Side-chain swaps in a minibinder for an Lrp family regulator

The target was a DNA-binding Lrp family transcriptional regulator.

Target sequence: MKTLIVQIKCQLGEAYNVAAYIIDKVIPCHIYSISGHYDLLAIINLDDEIDPGVFVNTQLHKVPGIAETSTMIAFNAFTP

Starting binder sequence: SLEERVRAVREEVREVGEAIPEDKAVAERVAGMSDSPEVQSLLGDFYQSVGDFHEFSGRLSADPTYRNTSLAQIAVGQLRIAAAALRAYEAS

Here is the predicted structure of the unmutated complex.
């Protein structure tokens, strides 16, 4: 399981539409309002077989109302 | 579970909703401080977020789906952010 942490900048007035579209048509995930440059933070868990770059480019780029994204990939924790 | 998340978000909705009269009082004080574009933007964001809060909290009350829970949580966050910005302006 890979965890993507995606900051999403929405076109003006589109945050709720973007959030609803992601939940309905892309993948169920936790989405939060955030302050600063970006409007939403999505925490997306992907199966190991799914390439995160491919997912972002093919699934998130299709979402109407997204202006830009910034993706972080969380890898497994350090082993002590 | 969805049920636990709905309860948590409804509690946030209640807390934020109870604060709205105080948040509006702050907005009125800020409106009295200046006519600047900055203040107009802060007031616009705040009143839009209050409207959205009522819309999406109403949808959650009527139909507690995962989707409506998520949208209400977003509306709570937007209102908290807008109210905090008003208070920060007032304190500056």
């Amino acid at each position: 399981m890979k965890t993507l942490i995606v900051q999403i900048k929405c076109q003006l007035g589109e945050a709720y539409n973007v959030a609803a579209y992601i939940i309905d048509k892309v993948i169920p995930c936790h989405i939060y309002s955030i302050s600063g440059h970006y409007d939403l933070l999505a925490i997306i868990n992907l199966d190991d077989e799914i390439d995160p770059g491919v997912f972002v480019n093919t699934q998130l780029h299709k979402v109407p109302g997204i202006a830009e994204t910034s993706t972080m990939i969380a890898f497994n924790a350090f082993t002590p | 579970s969805l049920e636990e998340r709905v309860r948590a978000v409804r509690e946030e909705v209640r807390e934020v909703g109870e604060a709205i009269p105080e948040d509006k009082a702050v907005a009125e004080r800020v409106a009295g401080m200046s006519d600047s574009p900055e203040v107009q933007s802060l007031l616009g964001d705040f009143y839009q977020s209050v409207g959205d809060f009522h819309e999406f909290s109403g949808r959650l009350s009527a139909d507690p789906t995962y989707r409506n829970t998520s949208l209400a949580q977003i509306a709570v966050g937007q209102l908290r952010i807008a109210a905090a910005a008003l208070r920060a302006y007032e304190a500056s």

All structures were predicted, and every outcome came from a computed assessment of the interface, not from an experiment.

Step 1 made the swaps R5L and D52E in the starting binder, which served as the first reference, and the calculation disfavored the pair. Binder R5, on helix 1, had rested against target H30, and binder D52, on helix 2, against target Y16. Leucine removed a positive charge, while glutamate kept a negative one but moved it a carbon farther out. The variant could not be placed reliably on the target, so no new contacts were available to explain the loss.

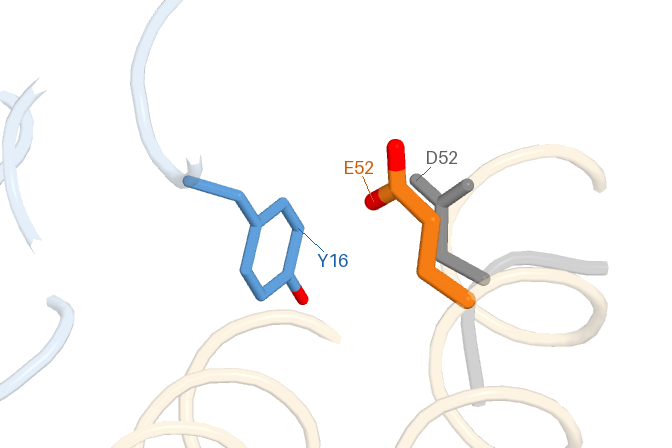
The D52E swap beside target Y16, with the old side chain in gray, the new one in orange and the target in blue. In every panel, a dashed line is a polar contact in that particular model; the description keeps to bonds found in a majority of the models.

Step 2 combined D52N with I81Y and was far inferior by the score. On binder helix 3, I81 had lain across target S33, I34 and S35, where a strand runs into a loop. A tyrosine ring may have been too bulky there, and asparagine also removed the charge beside target Y16. No dependable model of the complex emerged to test either idea.

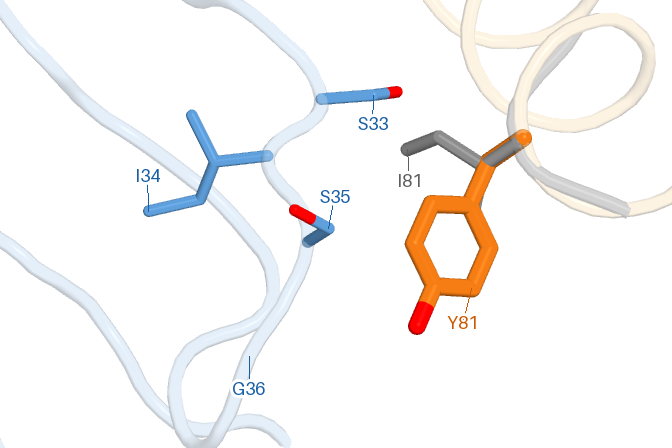
I81Y near target S33, I34, S35 and G36, with the variant overlaid on the reference pose.

With R67L and I74K in step 3, the modelled interaction got much weaker. Binder R67 had formed a salt bridge with target D24, which leucine cannot do. Binder I74 had nestled among target Y16, I31 and L40 while its backbone hydrogen-bonded to target S33. The new binding geometry was uncertain, but burying a charged lysine in that hydrophobic patch would be expected to be costly.

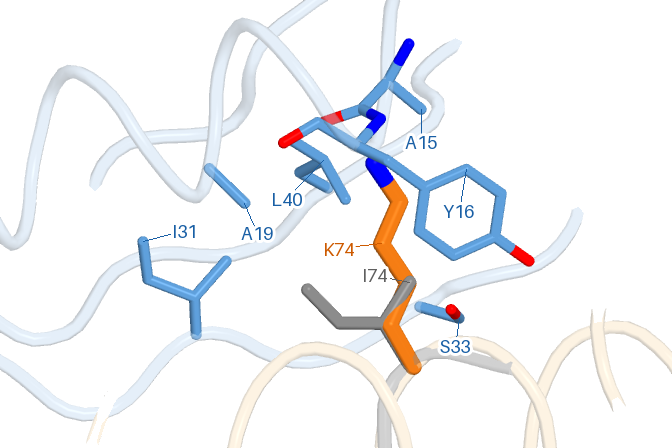
I74K among target Y16, I31, S33 and L40, with the variant superimposed on the reference pose.

Step 4 introduced F56I and L71V, which the calculation strongly disfavored. Binder F56, on helix 2, had leaned on target Y16, whereas binder L71, on helix 3, had only grazed target Y16, A19 and A20. Both replacements were still hydrophobic, but smaller and branched at the beta carbon, a shape that helices accommodate less readily. Lost reach or less stable helices were possible causes, although the prediction gave no trustworthy arrangement to inspect.

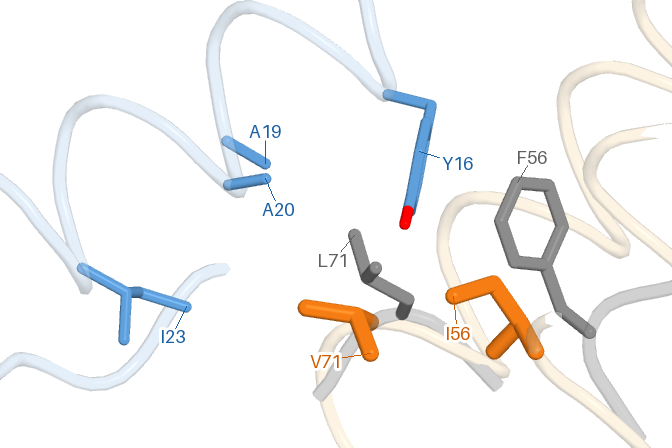
L71V and F56I beside target Y16, A19, A20 and I23.

In step 5, Q73I and I74L gave a design that was inferior by the score. Binder Q73 had lain against target Y32, next to binder I74 in its hydrophobic patch. One swap removed a polar amide, and the other changed shape without changing size. How this variant sat on the target was unresolved, so the contacts offered no explanation.

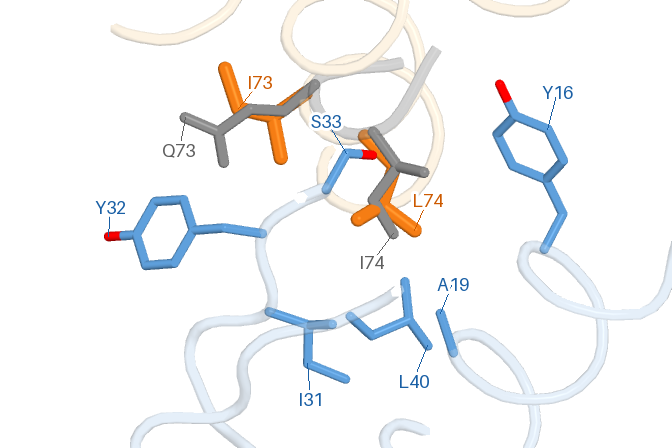
I74L and Q73I with target Y16, I31, Y32, S33 and L40.

Step 6 brought in R5F and S70T, and the calculation favored the result. Binder F5 kept the contact that arginine had made with target H30, now setting one aromatic ring against another. Binder S70 had scarcely reached target I23, but threonine, with its extra methyl group, settled against it. Either change could have improved the nonpolar fit. Both were carried forward in the new reference.

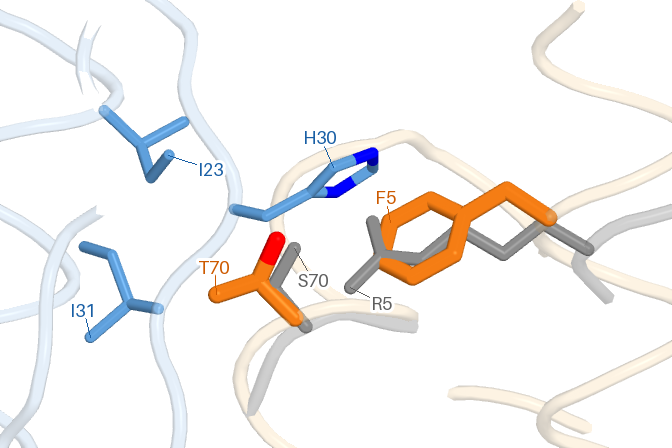
S70T and R5F beside target I23, H30 and I31.

The modelled interaction became much weaker with the step 7 swaps, F56L and I81N. Leucine took away the binder ring that had met target Y16, and asparagine put a polar amide where isoleucine had covered target S33 through S35. Poorer packing at both sites was a reasonable inference, though the variant found no well-defined position on the target.

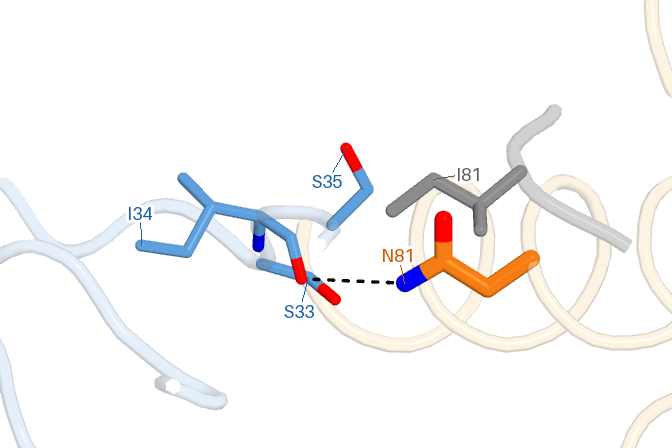
I81N next to target S33, I34 and S35.

Step 8 paired I81N with Y66V and proved far inferior by the score. Binder Y66, on helix 3, had touched target I23 and P28 and hydrogen-bonded to the backbone of target C29, a span that valine seemed too short to cover. Again the binding mode was unclear. Two large losses sharing I81N cast suspicion on that swap, but each had also removed an aromatic ring.

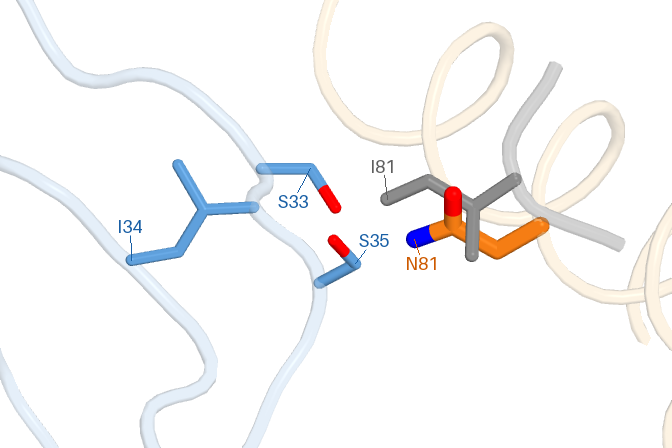
Target S33, I34 and S35 around the binder's I81N swap.

Step 9, F5R with Y66Q, was disfavored by the calculation. The restored binder R5 lay against target H30 and hydrogen-bonded to it. Binder Q66, however, made no lasting contact, giving up the tyrosine's interactions with target I23, P28 and C29. The new hydrogen bond apparently did not make up for replacing two aromatic side chains with flexible polar ones.

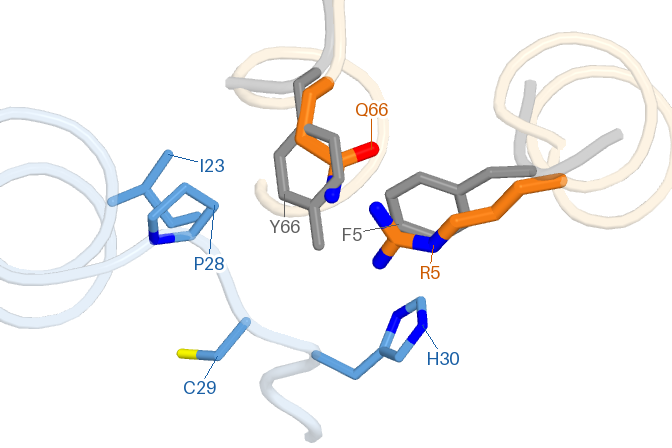
Y66Q and F5R near target I23, P28, C29 and H30.

F5S and F56A followed in step 10, and the modelled interaction got weaker. Binder S5 no longer held target H30, although binder A56 still touched target Y16. The effects spread: binder Y66 left target I23 and P28 and gained a hydrogen bond to target H30, and binder Q73 left target Y32. New contacts from binder D45 to target L12 and from binder L71 to target A19 suggested that the interface had shifted around the smaller side chains without recovering its fit.

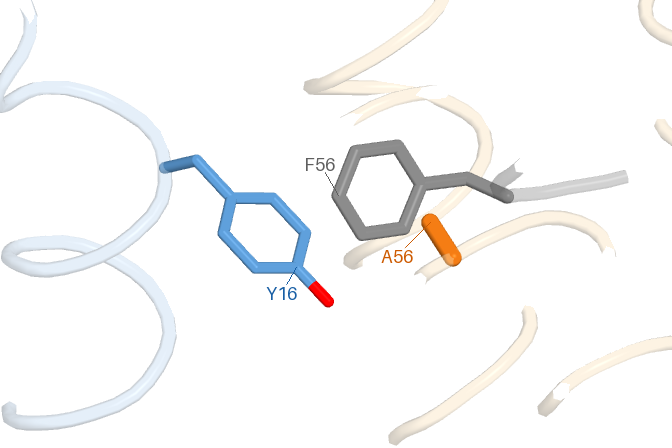
F56A beside target Y16.

Step 11 tested F56S with L71E, and the calculation disfavored it heavily. In the reference, binder F56 and L71 both pressed against target Y16. A small hydroxyl group and a carboxylate would probably have stripped that ring of much of its nonpolar cover, though there was no credible model of the new complex to confirm this.

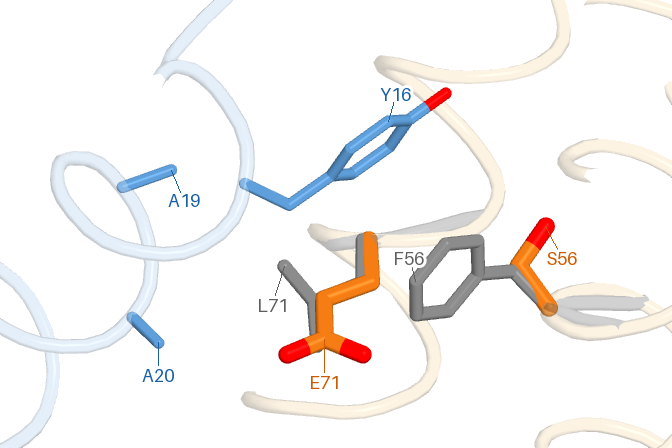
L71E and F56S near target Y16, A19 and A20, with the variant placed onto the reference pose.

The step 12 design, carrying L71M and Q78D, was inferior by the score. Binder M71 lay on target A19 and A20, whereas leucine had met target Y16. Binder Q78 had rested on target S33, and aspartate instead hydrogen-bonded to both target Y16 and S33. Meanwhile binder I74 lost touch with target L40. The lost packing, or the cost of drawing a carboxylate out of water, may have outweighed the hydrogen bonds.

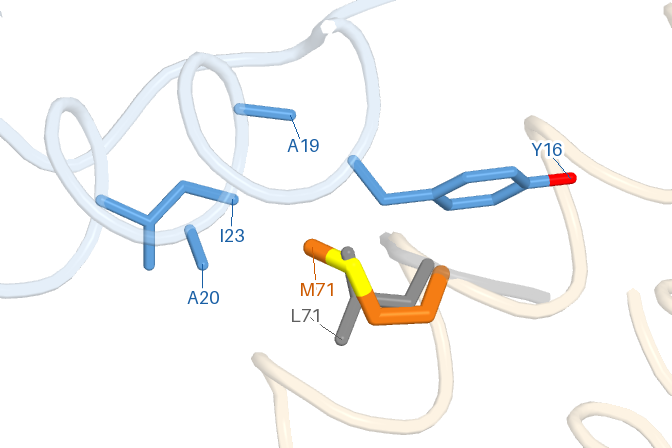
L71M with target Y16, A19, A20 and I23.

In step 13 the swaps were Y66W and I74V, and the modelled interaction got stronger. Binder W66 preserved the contact with target I23 and the hydrogen bond to the target C29 backbone, while its larger ring system met target H30 in place of P28. Binder V74 gave up target I31 but retained target Y16 and L40 and the backbone hydrogen bond to target S33. Binder T70 now reached target I31, and binder L71 gained target A20. The smaller valine may have let helix 3 seat more snugly, though its effect could not be separated from the tryptophan's. This design became the reference.

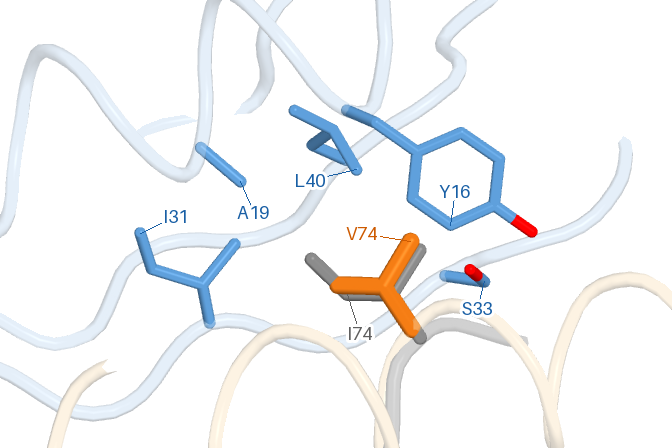
I74V among target Y16, A19, I31, S33 and L40.

Step 14 applied D52M and W66L, with a result far inferior by the score. Binder M52 still touched target Y16, as aspartate had. Binder L66 met target I23 and P28 but lacked the tryptophan's contact with target H30 and its hydrogen bond to the target C29 backbone. Tyrosine and tryptophan each combine a ring with a hydrogen-bond donor, so hydrophobicity alone seemed insufficient here, although the lost charge at binder position 52 might also have mattered.

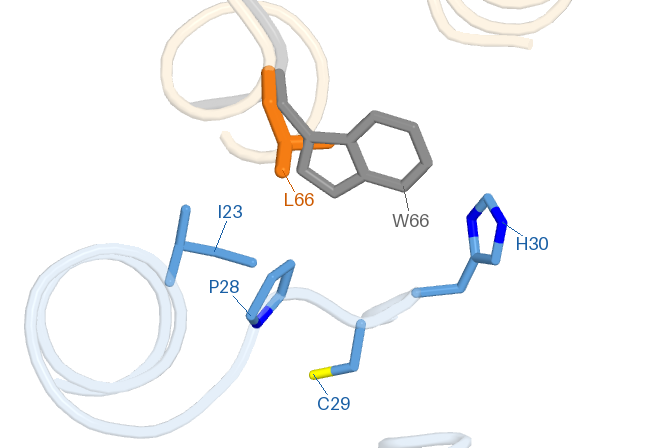
W66L beside target I23, P28, C29 and H30.

D52K and G77Y, in step 15, were sharply disfavored by the calculation. Binder G77 had just brushed target S33, and a glycine facing the target may mark a spot with little room for a side chain. Tyrosine could have wedged the surfaces apart, while lysine reversed the charge beside target Y16. Neither explanation could be checked, because the prediction did not settle on a bound structure.

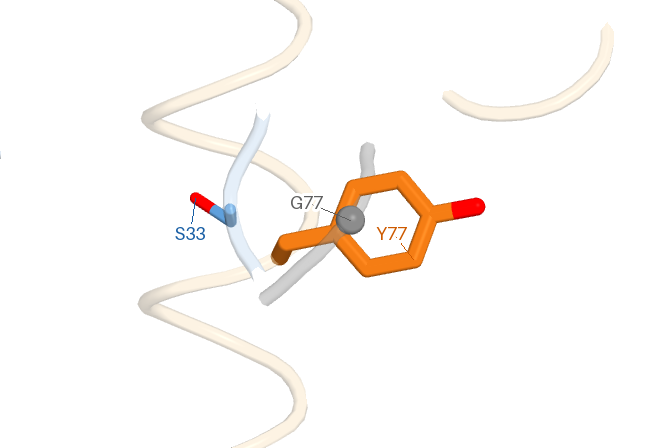
G77Y next to target S33.

After L71V and V74L in step 16, the modelled interaction was much weaker. Binder V71 kept target Y16 but lost target A20, which binder R67 picked up. Binder L74 retained the valine's contacts and added target I31, Y32 and S33, so the contacts alone did not explain the large drop. Leucine may have crowded the site, touching more residues without fitting them better. Each swap had also appeared in an earlier disfavored pair, leaving both under suspicion.

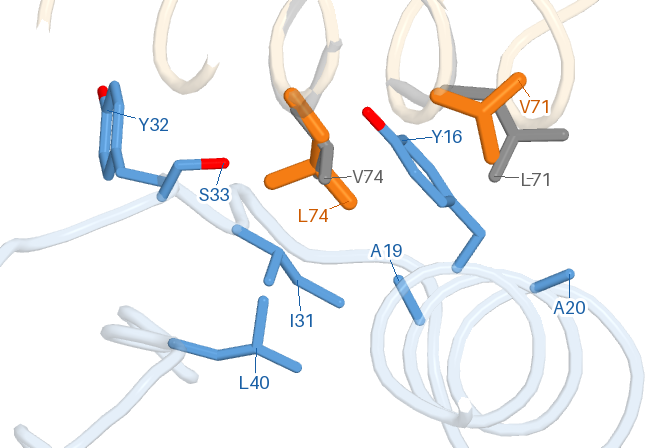
V74L and L71V with target Y16, A20, I31, Y32, S33 and L40.

Step 17 made the swaps Q73N and Q78R and was superior by the score. Binder Q73 had leaned on target Y32, while the shorter asparagine hydrogen-bonded to the backbone of target I31. Binder R78 gave up the glutamine's packing and hydrogen bond with target S33 and lay against target Y16, to which binder D52 now also hydrogen-bonded. The gain plausibly came from pairing an amide with the strand backbone, enclosing the tyrosine more fully, or both. The two swaps were kept.

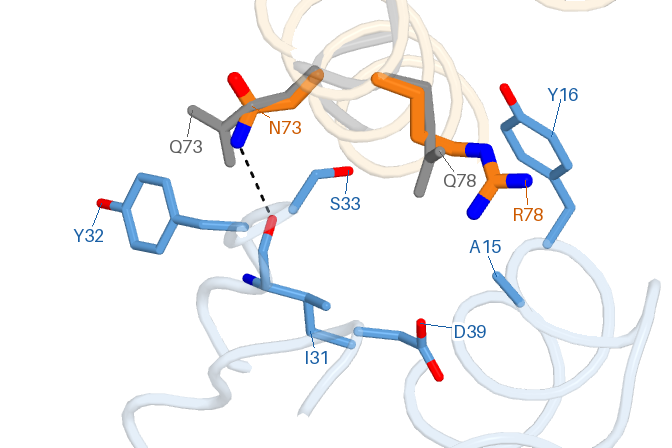
Q78R and Q73N near target Y16, I31, Y32, S33 and D39.

The step 17 design was the best overall and far superior to the start by the score, with a confidently predicted interface. It carried R5F, Y66W, S70T, Q73N, I74V and Q78R.

Final binder sequence: SLEEFVRAVREEVREVGEAIPEDKAVAERVAGMSDSPEVQSLLGDFYQSVGDFHEFSGRLSADPTWRNTTLANVAVGRLRIAAAALRAYEAS

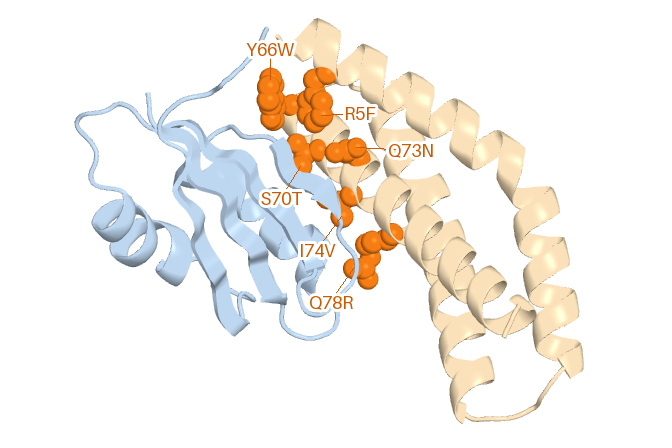
The whole final complex, with the target in pale blue, the binder in pale orange and the side chains that differ from the start as orange spheres.

The predictions favored a binder that surrounded target Y16 and laid helix 3 along the target strand from H30 to S33. Around that tyrosine, the preferred binder offered an aromatic F56, nonpolar L71, V74 and A75, a long R78 and a hydrogen-bonding D52. Along the strand, it used an aromatic F5 against target H30, a ring with a donor at position 66 for the target C29 backbone, and a short amide at 73 for the target I31 backbone. Binder T70 covered target I23 and I31, the compact V74 reached target L40, and I81 spanned target S33 through S35, while a positive R67 paired with target D24.

Because the swaps came in pairs, preferences at single positions remained inferences. With that limit, the calculations argued against removing the binder's rings at 56 and 66, putting lysine or leucine at 74, placing a bulky residue at 77, or replacing D52, R67, L71 or I81 with the alternatives tried. They appeared to favor well-fitted nonpolar surfaces and hydrogen bonds to the target backbone over simply adding contacts.